Minibinder mutations against enolase-phosphatase E1

The target was enolase-phosphatase E1 from Actinomycetes, possibly a single domain of the protein. The site was an alanine-rich helical surface and an adjoining loop, addressed by a 68-residue minibinder. All structures and binding outcomes here were computed, and none were measured.

Target sequence: MSRAPVRAVVLDIEGTTGSADHVHTVLFPYARERFAAWFAAHRGEPRWTRTLEDIRTTTGAPGLDEAGAVAALHAWTDADVKAAPLKALQGEIWAAGYADGSLHGHVYDDVPEALARWQAAGIERHIYSSGSAAAQRNWFAHSNHGDLTGLLDGYFDLTTAGPKREPDSYRTISRALAVPPGHTLFLSDVAAELDAAAGAGWQTLAVRRPDDPRGTAVDGHPVLGDLTALHLPTDPDHDPAPAAP

Starting binder: RRRRSSDDDLFFLSEEDQALMREFFRSVGALDENFSEDSLRALHRIFLAQYKTDDVTFDDFLAFYERR

Predicted starting complex, target first:
């Protein structure tokens, strides 16, 4: 293999490090099952009042009661409607679930060893996802493989880097990392994102997990089924970045 | 022969609208809960937005709910 040296790897989450379906098959049902209990547990608190009032405002129903609010949250969840009070309450419930160990971020079995291997080689490891950096940290801090945050150097999101299908977003990441684009590798399952990274001068590899219903090809990009055998060439003249905390 | 448009049959709900309302009421737990009128007005707005329909009035929605 004649790949250029890699100083930084940037990874997507859904479909790459973790299951593409995890949000819809685990996170959404988890919160849906807990909306009623959340209202019961926080009755009399300011956050109960704010949450109910936000739903009243969003639905245009100033007399909406707790049962109606729960029904509205269920309806929005089932239709994948991105209502602001729904997103806020989901985030609170998920954070509590992560904290008490009843909820985990999904990470494929090959990912922790790959991250550790790259860390030992002095390669920086960063996540780039449309989810907020806080949500990304929670996913990896409370993964099904335990706390993986010590294997990651940082997290990029739409606020810090921009949309994932725009080459300028990858140029922004390159400047933040102070790593030349030709020494940065992007791992993703989405051709348009890989195209954008390549357009910024990055190296790219597509990842398609065996259970992905889209099949095994990603147009215009070499494809890996897993990360087990992915060893990356390094530049022996470069001082590696410090390991993440 | 029936006269038809999206808003032309105030005496009957279409079978499609009835099926959508049954699915919706099941999903929000209407069999297990008695909703206030304010709650039903909120749910009606969500139903209309979700299914991109404007031919189910609140009175139709309420009548269907009452027969659930």
């Amino acid at each position: 293999m004649s790949r250029a040296p890699v100083r930084a790897v940037v990874l997507d989450i859904e479909g790459t490090t973790g299951s593409a379906d995890h949000v819809h098959t685990v996170l959404f049902p988890y919160a849906r099952e807990r909306f009623a209990a959340w209202f019961a547990a926080h009755r009399g608190e300011p956050r109960w009042t704010r949450t109910l009032e936000d739903i009243r405002t969003t639905t245009g129903a100033p007399g909406l009661d707790e049962a109606g609010a729960v029904a509205a949250l269920h309806a929005w969840t089932d239709a994948d409607v991105k209502a602001a009070p729904l997103k806020a309450l989901q985030g609170e419930i998920w954070a509590a679930g992560y904290a008490d160990g009843s909820l985990h971020g999904h990470v494929y079995d090959d990912v922790p060893e790959a991250l550790a291997r790259w860390q030992a080689a002095g390669i920086e490891r960063h996540i780039y996802s449309s989810g907020s950096a806080a949500a990304q940290r929670n996913w990896f801090a409370h993964s099904n493989h335990g706390d993986l945050t010590g294997l990651l150097d940082g997290y990029f999101d739409l606020t810090t880097a921009g949309p994932k299908r725009e080459p300028d977003s990858y140029r922004t990441i390159s400047r933040a990392l102070a790593v030349p684009p030709g020494h940065t590798l992007f791992l993703s399952d989405v051709a348009a994102e890989l195209d954008a990274a390549a357009g910024a001068g990055w190296q790219t590899l597509a990842v398609r997990r065996p259970d992905d219903p889209r099949g095994t090809a990603v147009d215009g990009h070499p494809v890996l089924g897993d990360l087990t055998a992915l060893h990356l060439p390094t530049d022996p003249d470069h001082d590696p970045a410090p390991a993440a905390p | 022969r029936r006269r038809r448009s999206s808003d032309d049959d105030l005496f009957f709900l279409s079978e499609e609208d009835q099926a959508l309302m049954r699915e919706f009421f099941r999903s929000v737990g209407a069999l297990d809960e008695n909703f206030s009128e304010d709650s039903l007005r909120a749910l009606h707005r969500i139903f209309l937005a979700q299914y991109k329909t404007d031919d189910v009035t609140f009175d139709d929605f309420l009548a269907f709910y009452e027969r659930r």

At the start, Phe24 and Val28 in the binder's first helix, loop residue Phe35, and Leu43, Ile46 and Gln50 in its second helix covered the target's Ala67 to Ala79 stretch. Binder Ser27, Asp38, Ser39 and Arg45 supplied hydrogen bonds. Each trial mutated the current lead, meaning the best design so far.

Trial 1 made Ser5Ala in the binder's N-terminal loop, and the predicted outcome against the starting design was a gain. Neither side chain had steady contact with the target. Elsewhere, binder Ile46 began to pack against target Thr59, which suggested an indirect effect. Ala5 was carried forward.

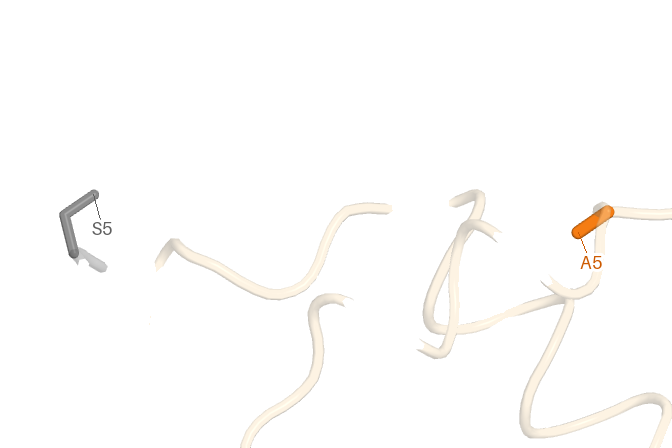
Ser5Ala, with the old binder laid onto the new pose, the old side chain gray and the new one orange; target residues are blue in close-ups, but none is near enough here. Each close-up shows one of several predicted models, with close polar atoms joined by dashes; the text follows the consensus of the predictions, so the two can differ.

With Asp17Ser, Ser39Asp and Gln50Ile in trial 2, the modelled complex seemed more tightly bound. Binder position 17, in the first helix, stayed off the interface. Ser39 had hydrogen bonded to target Asp65, whereas Asp39 bonded to that residue's backbone and packed against Leu64 and Gly68, despite bringing like charges close. Gln50 had touched target Ala79, and Ile50 reached Ala75 and Val81 too, plausibly because a branched hydrocarbon suited this nonpolar patch. Their separate effects were unknown, and all three were kept.

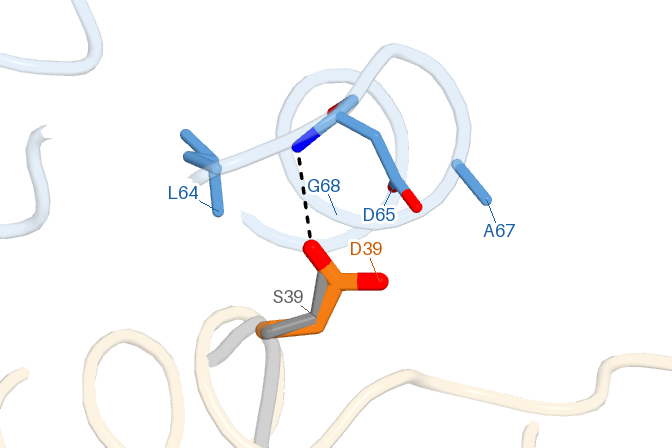
Ser39Asp beside target Leu64, Asp65, Ala67 and Gly68.

When Phe35Glu and Arg45Glu went into the binder in trial 3, predicted affinity fell sharply. Phe35 had rested on target Ala67 and Ala71, and Arg45 had hydrogen bonded to the backbone of Thr59 and Gly60. The variant had no reliable pose from which to read new contacts. Glutamate probably suited neither role, being charged against the alanines and unable to donate hydrogen bonds as arginine does. The current lead stood.

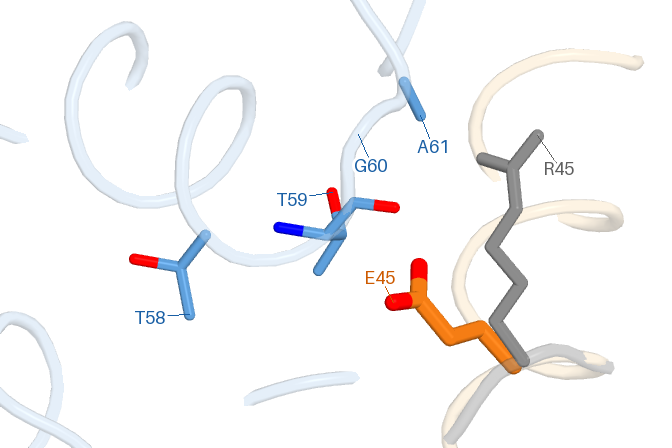
Arg45Glu, laid onto the earlier design's pose, near target Thr59, Gly60 and Ala61.

Predicted binding strength for trial 4, Leu20Gln with Glu33Thr, was higher than for the current lead. Binder position 20, in the first helix, made no steady target contact either way. In the loop, Glu33 had packed against target Ala67, which Thr33 only grazed. Removing a charge beside a nonpolar residue may have helped, but the contacts did not explain the gain. Both mutations joined the current lead.

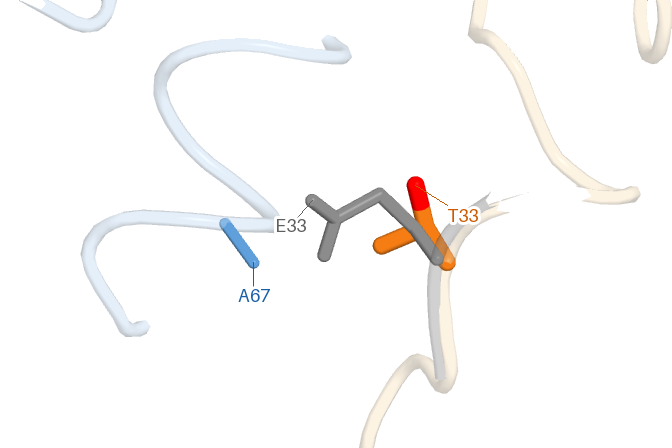
Glu33Thr next to target Ala67.

Trial 5 gave the binder Phe11Asp and Ser27Gln, and the computed result was a large loss of binding. Loop position 11 stayed clear of the target. In the current lead, Ser27 hydrogen bonded to target Asp78 and made a backbone hydrogen bond with Arg32. Gln27 kept the Arg32 bond and still touched Asp78, but no longer bonded to it, perhaps because it was too long. Neither mutation was kept.

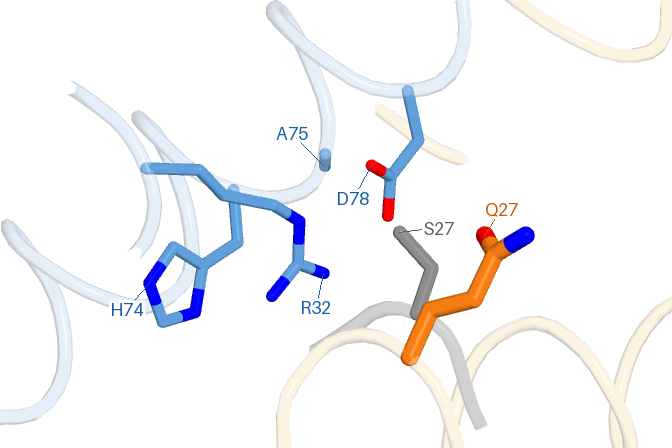
Ser27Gln among target Arg32, His74, Ala75 and Asp78.

The predicted outcome of trial 6, Phe11Asp with Arg67Ser, was a loss relative to the current lead. Neither binder position 11 nor position 67, in the third helix, had steady target contact before or after, so the interface offered no explanation. Phe11 might have supported the binder's own fold, and the steeper fall in trial 5 hinted at an added cost from Gln27, though neither was tested alone. The pair was dropped.

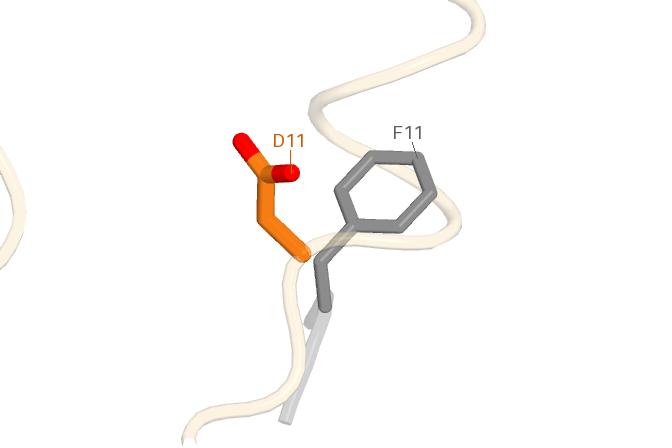
Phe11Asp, with no target residue close enough to draw.

With Ser27Asn, Phe35Leu and Asp38Glu in trial 7, the modelled complex seemed far more loosely bound, and its pose was uncertain. Binder Ser27 had bonded to target Asp78, Phe35 had covered Ala67, Gly68 and Ala71, and Asp38 had lain against Gly63. These changes looked conservative, but leucine lacks a broad ring to lay over small residues, and the other two added bulk. Any could have contributed, and none was kept.

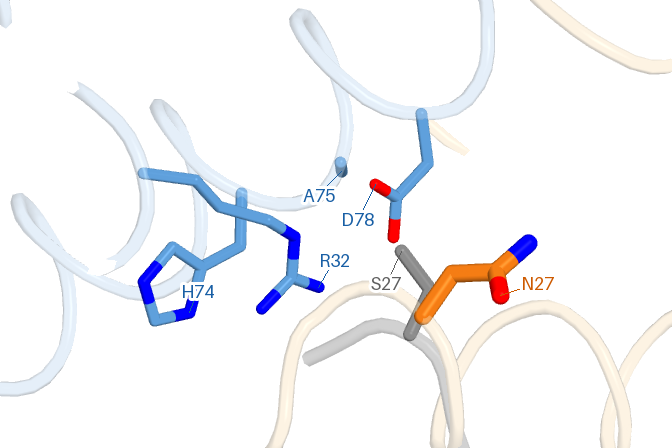
Ser27Asn, laid onto the earlier design's pose, near target Arg32 and Asp78.

When trial 8 put Leu43Lys, Ile46Val and Ile50Leu into the binder's second helix, predicted affinity dropped steeply, leaving no dependable pose. Leu43 had packed on target Ala71, Ile46 on Thr59, Ala72 and Trp76, and Ile50 on Ala75 and Ala79. Lysine brought charge to this nonpolar face, while valine shortened one contact and leucine reshaped another, probably spoiling the fit between them. The current lead was unchanged.

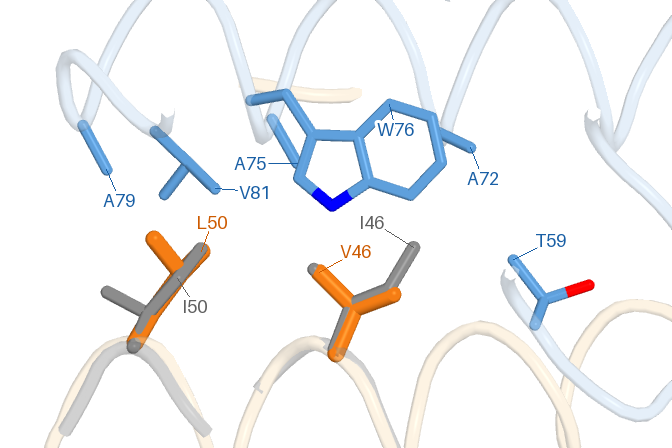
Ile46Val and Ile50Leu, laid onto the earlier design's pose, facing target Thr59, Ala72, Ala75, Trp76 and Ala79.

Computed binding for trial 9, Phe24Leu with Ala42His and Leu43Tyr, was far weaker than for the current lead. Binder Phe24 had met target Ala75, Ala42 had met Thr59, and Leu43 had met Ala71. The variant could not be placed with confidence, but two new rings at close helix contacts could have crowded the interface, while Leu24 offered less surface. All three were discarded.

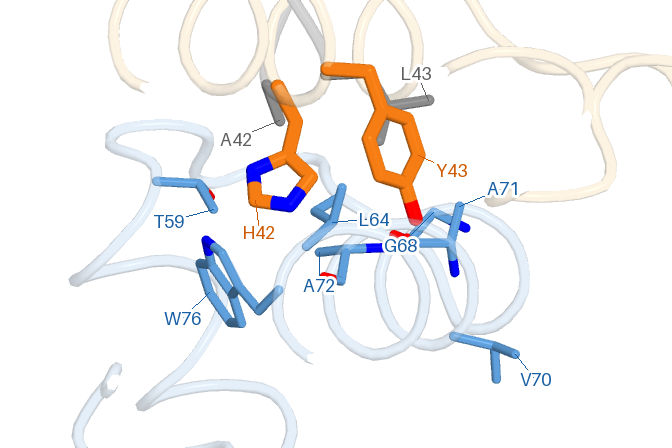
Ala42His and Leu43Tyr, laid onto the earlier design's pose, near target Thr59, Leu64, Gly68 and Ala71.

Taking on Asp39Tyr and Ala42Val in trial 10 brought a large predicted loss of binding, with no trustworthy pose. Binder Asp39 had nestled against target Leu64 and Gly68 while bonding to the Asp65 backbone, and Ala42 had sat against Thr59. Tyrosine removed the like-charge pairing, but both replacements were bulkier, which suggested limited room here. Neither was retained.

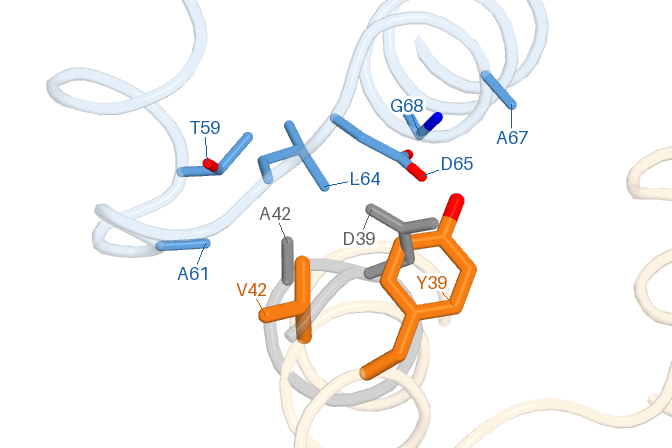
Asp39Tyr and Ala42Val near target Thr59, Leu64, Asp65 and Gly68.

For Ser27Tyr with Ala42Asn in trial 11, the predicted outcome was a heavy loss against the current lead, and the pose was unresolved. Tyrosine's hydroxyl lies too far out to substitute readily for serine's bond to target Asp78, and asparagine put a larger, polar group where a methyl had met target Thr59. Either could have been responsible, and both were dropped.

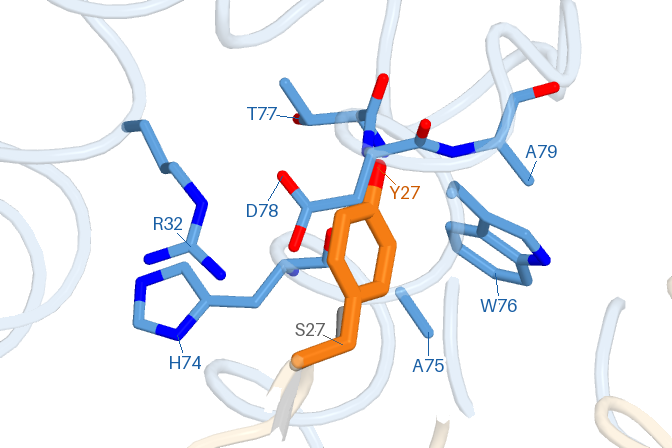
Ser27Tyr, laid onto the earlier design's pose, near target Arg32, His74 and Asp78.

With Phe24Ile, Val28Tyr and Ile46Tyr in trial 12, the complex was predicted to be much more loosely bound and had no convincing pose. Binder Phe24 and Val28 had shared target Ala75, Val28 also touched Ala71, and Ile46 had fitted against Thr59, Ala72 and Trp76. Tyrosines in place of compact branched side chains may have held the helices apart. The current lead stayed.

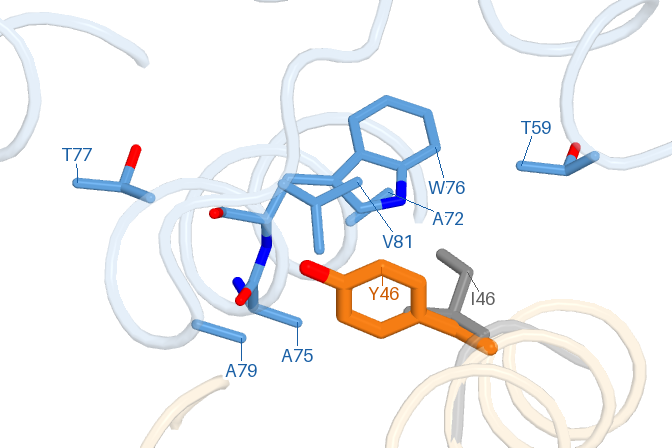
Ile46Tyr, laid onto the earlier design's pose, facing target Thr59, Ala72 and Trp76.

When Arg45Asp, Ile46Trp and Ile50Leu entered the binder in trial 13, predicted affinity fell a long way, and no pose was credible. Aspartate could not replace arginine's hydrogen bonds to the backbone of target Thr59 and Gly60. Tryptophan probably fitted poorly beside target Trp76, and leucine altered the shape presented to Ala75 and Ala79. The effects could not be separated, and none of the mutations was kept.

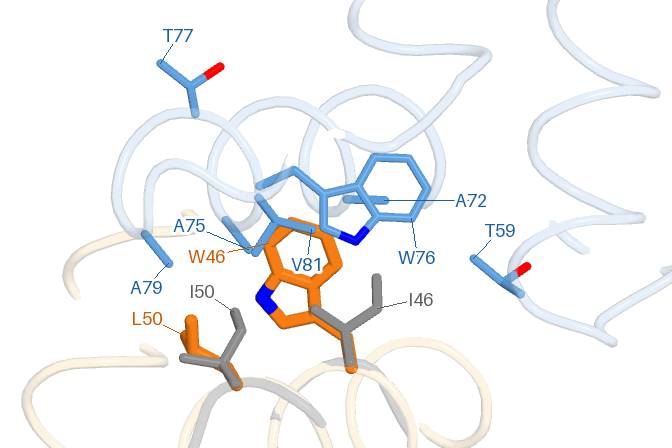
Ile46Trp and Ile50Leu, laid onto the earlier design's pose, facing target Thr59, Ala75, Trp76 and Ala79.

Predicted binding strength for trial 14, Phe24Met with Asp39Ser, was about level with the current lead. Binder Met24 only brushed target Ala75, where Phe24 had packed. Ser39 restored the original hydrogen bond to target Asp65 and removed the like charge, but gave up packing on Leu64 and Gly68. Binder Asp38 regained a bond to the target's Gly63 backbone, while Phe35 lost Ala67 and Ile50 lost Ala75. These changes may have cancelled out, and the current lead was retained.

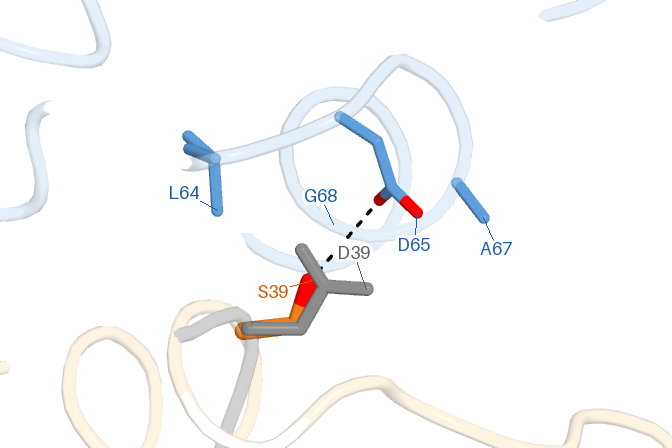
Asp39Ser beside target Leu64, Asp65 and Gly68.

Trial 15 introduced Ser27Leu, Ala42Gly and Ile50Arg, and the computed result was a large loss of binding without a reliable pose. Leucine had no hydroxyl for target Asp78, and glycine removed the methyl against Thr59 and may have loosened the binder's helix. Arginine brought charge to target Ala75 and Ala79. Each was a plausible cause, and none was adopted.

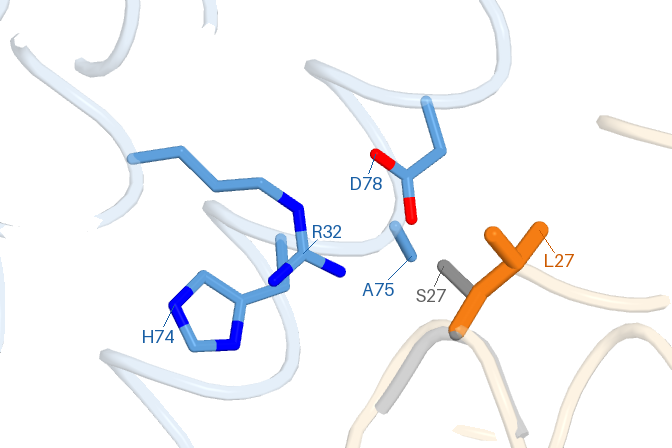
Ser27Leu, laid onto the earlier design's pose, near target Arg32 and Asp78.

The best design overall came from trial 4 and carried Ser5Ala, Asp17Ser, Leu20Gln, Glu33Thr, Ser39Asp and Gln50Ile. It was predicted to bind far better than the start, with a confidently modelled interface.

Final binder: RRRRASDDDLFFLSEESQAQMREFFRSVGALDTNFSEDDLRALHRIFLAIYKTDDVTFDDFLAFYERR

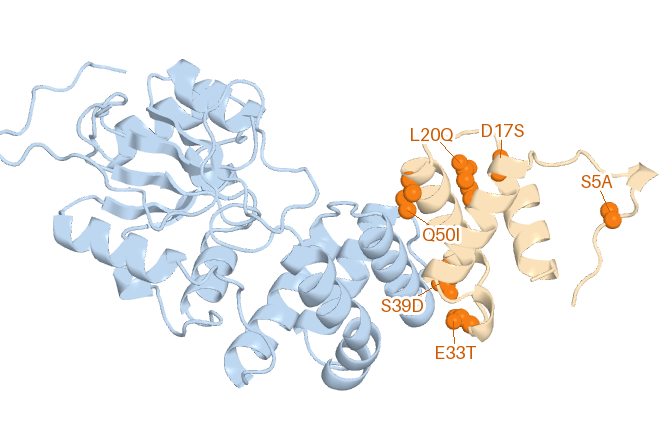
The final complex, with the target pale blue, the binder pale orange and the side chains that differ from the start as orange spheres.

The predictions favored a close nonpolar fit over the target's alanine-rich helix. Binder Phe24, Val28, Phe35, Leu43, Ile46 and Ile50 carried it, with a small Ala42 against target Thr59. Around it, they favored Ser27 for target Arg32 and Asp78, Asp38 against Gly63, a short polar aspartate or serine at binder position 39 near Asp65, and Arg45 for the backbone of Thr59 and Gly60.

They disfavored charge on the nonpolar face, acids at binder position 45, larger residues at 27, replacements for Ala42 or Ile46, added aromatic bulk at 28, 39 or 43, and aspartate at 11. Those mutations were always made in combination, so each caution remained an inference.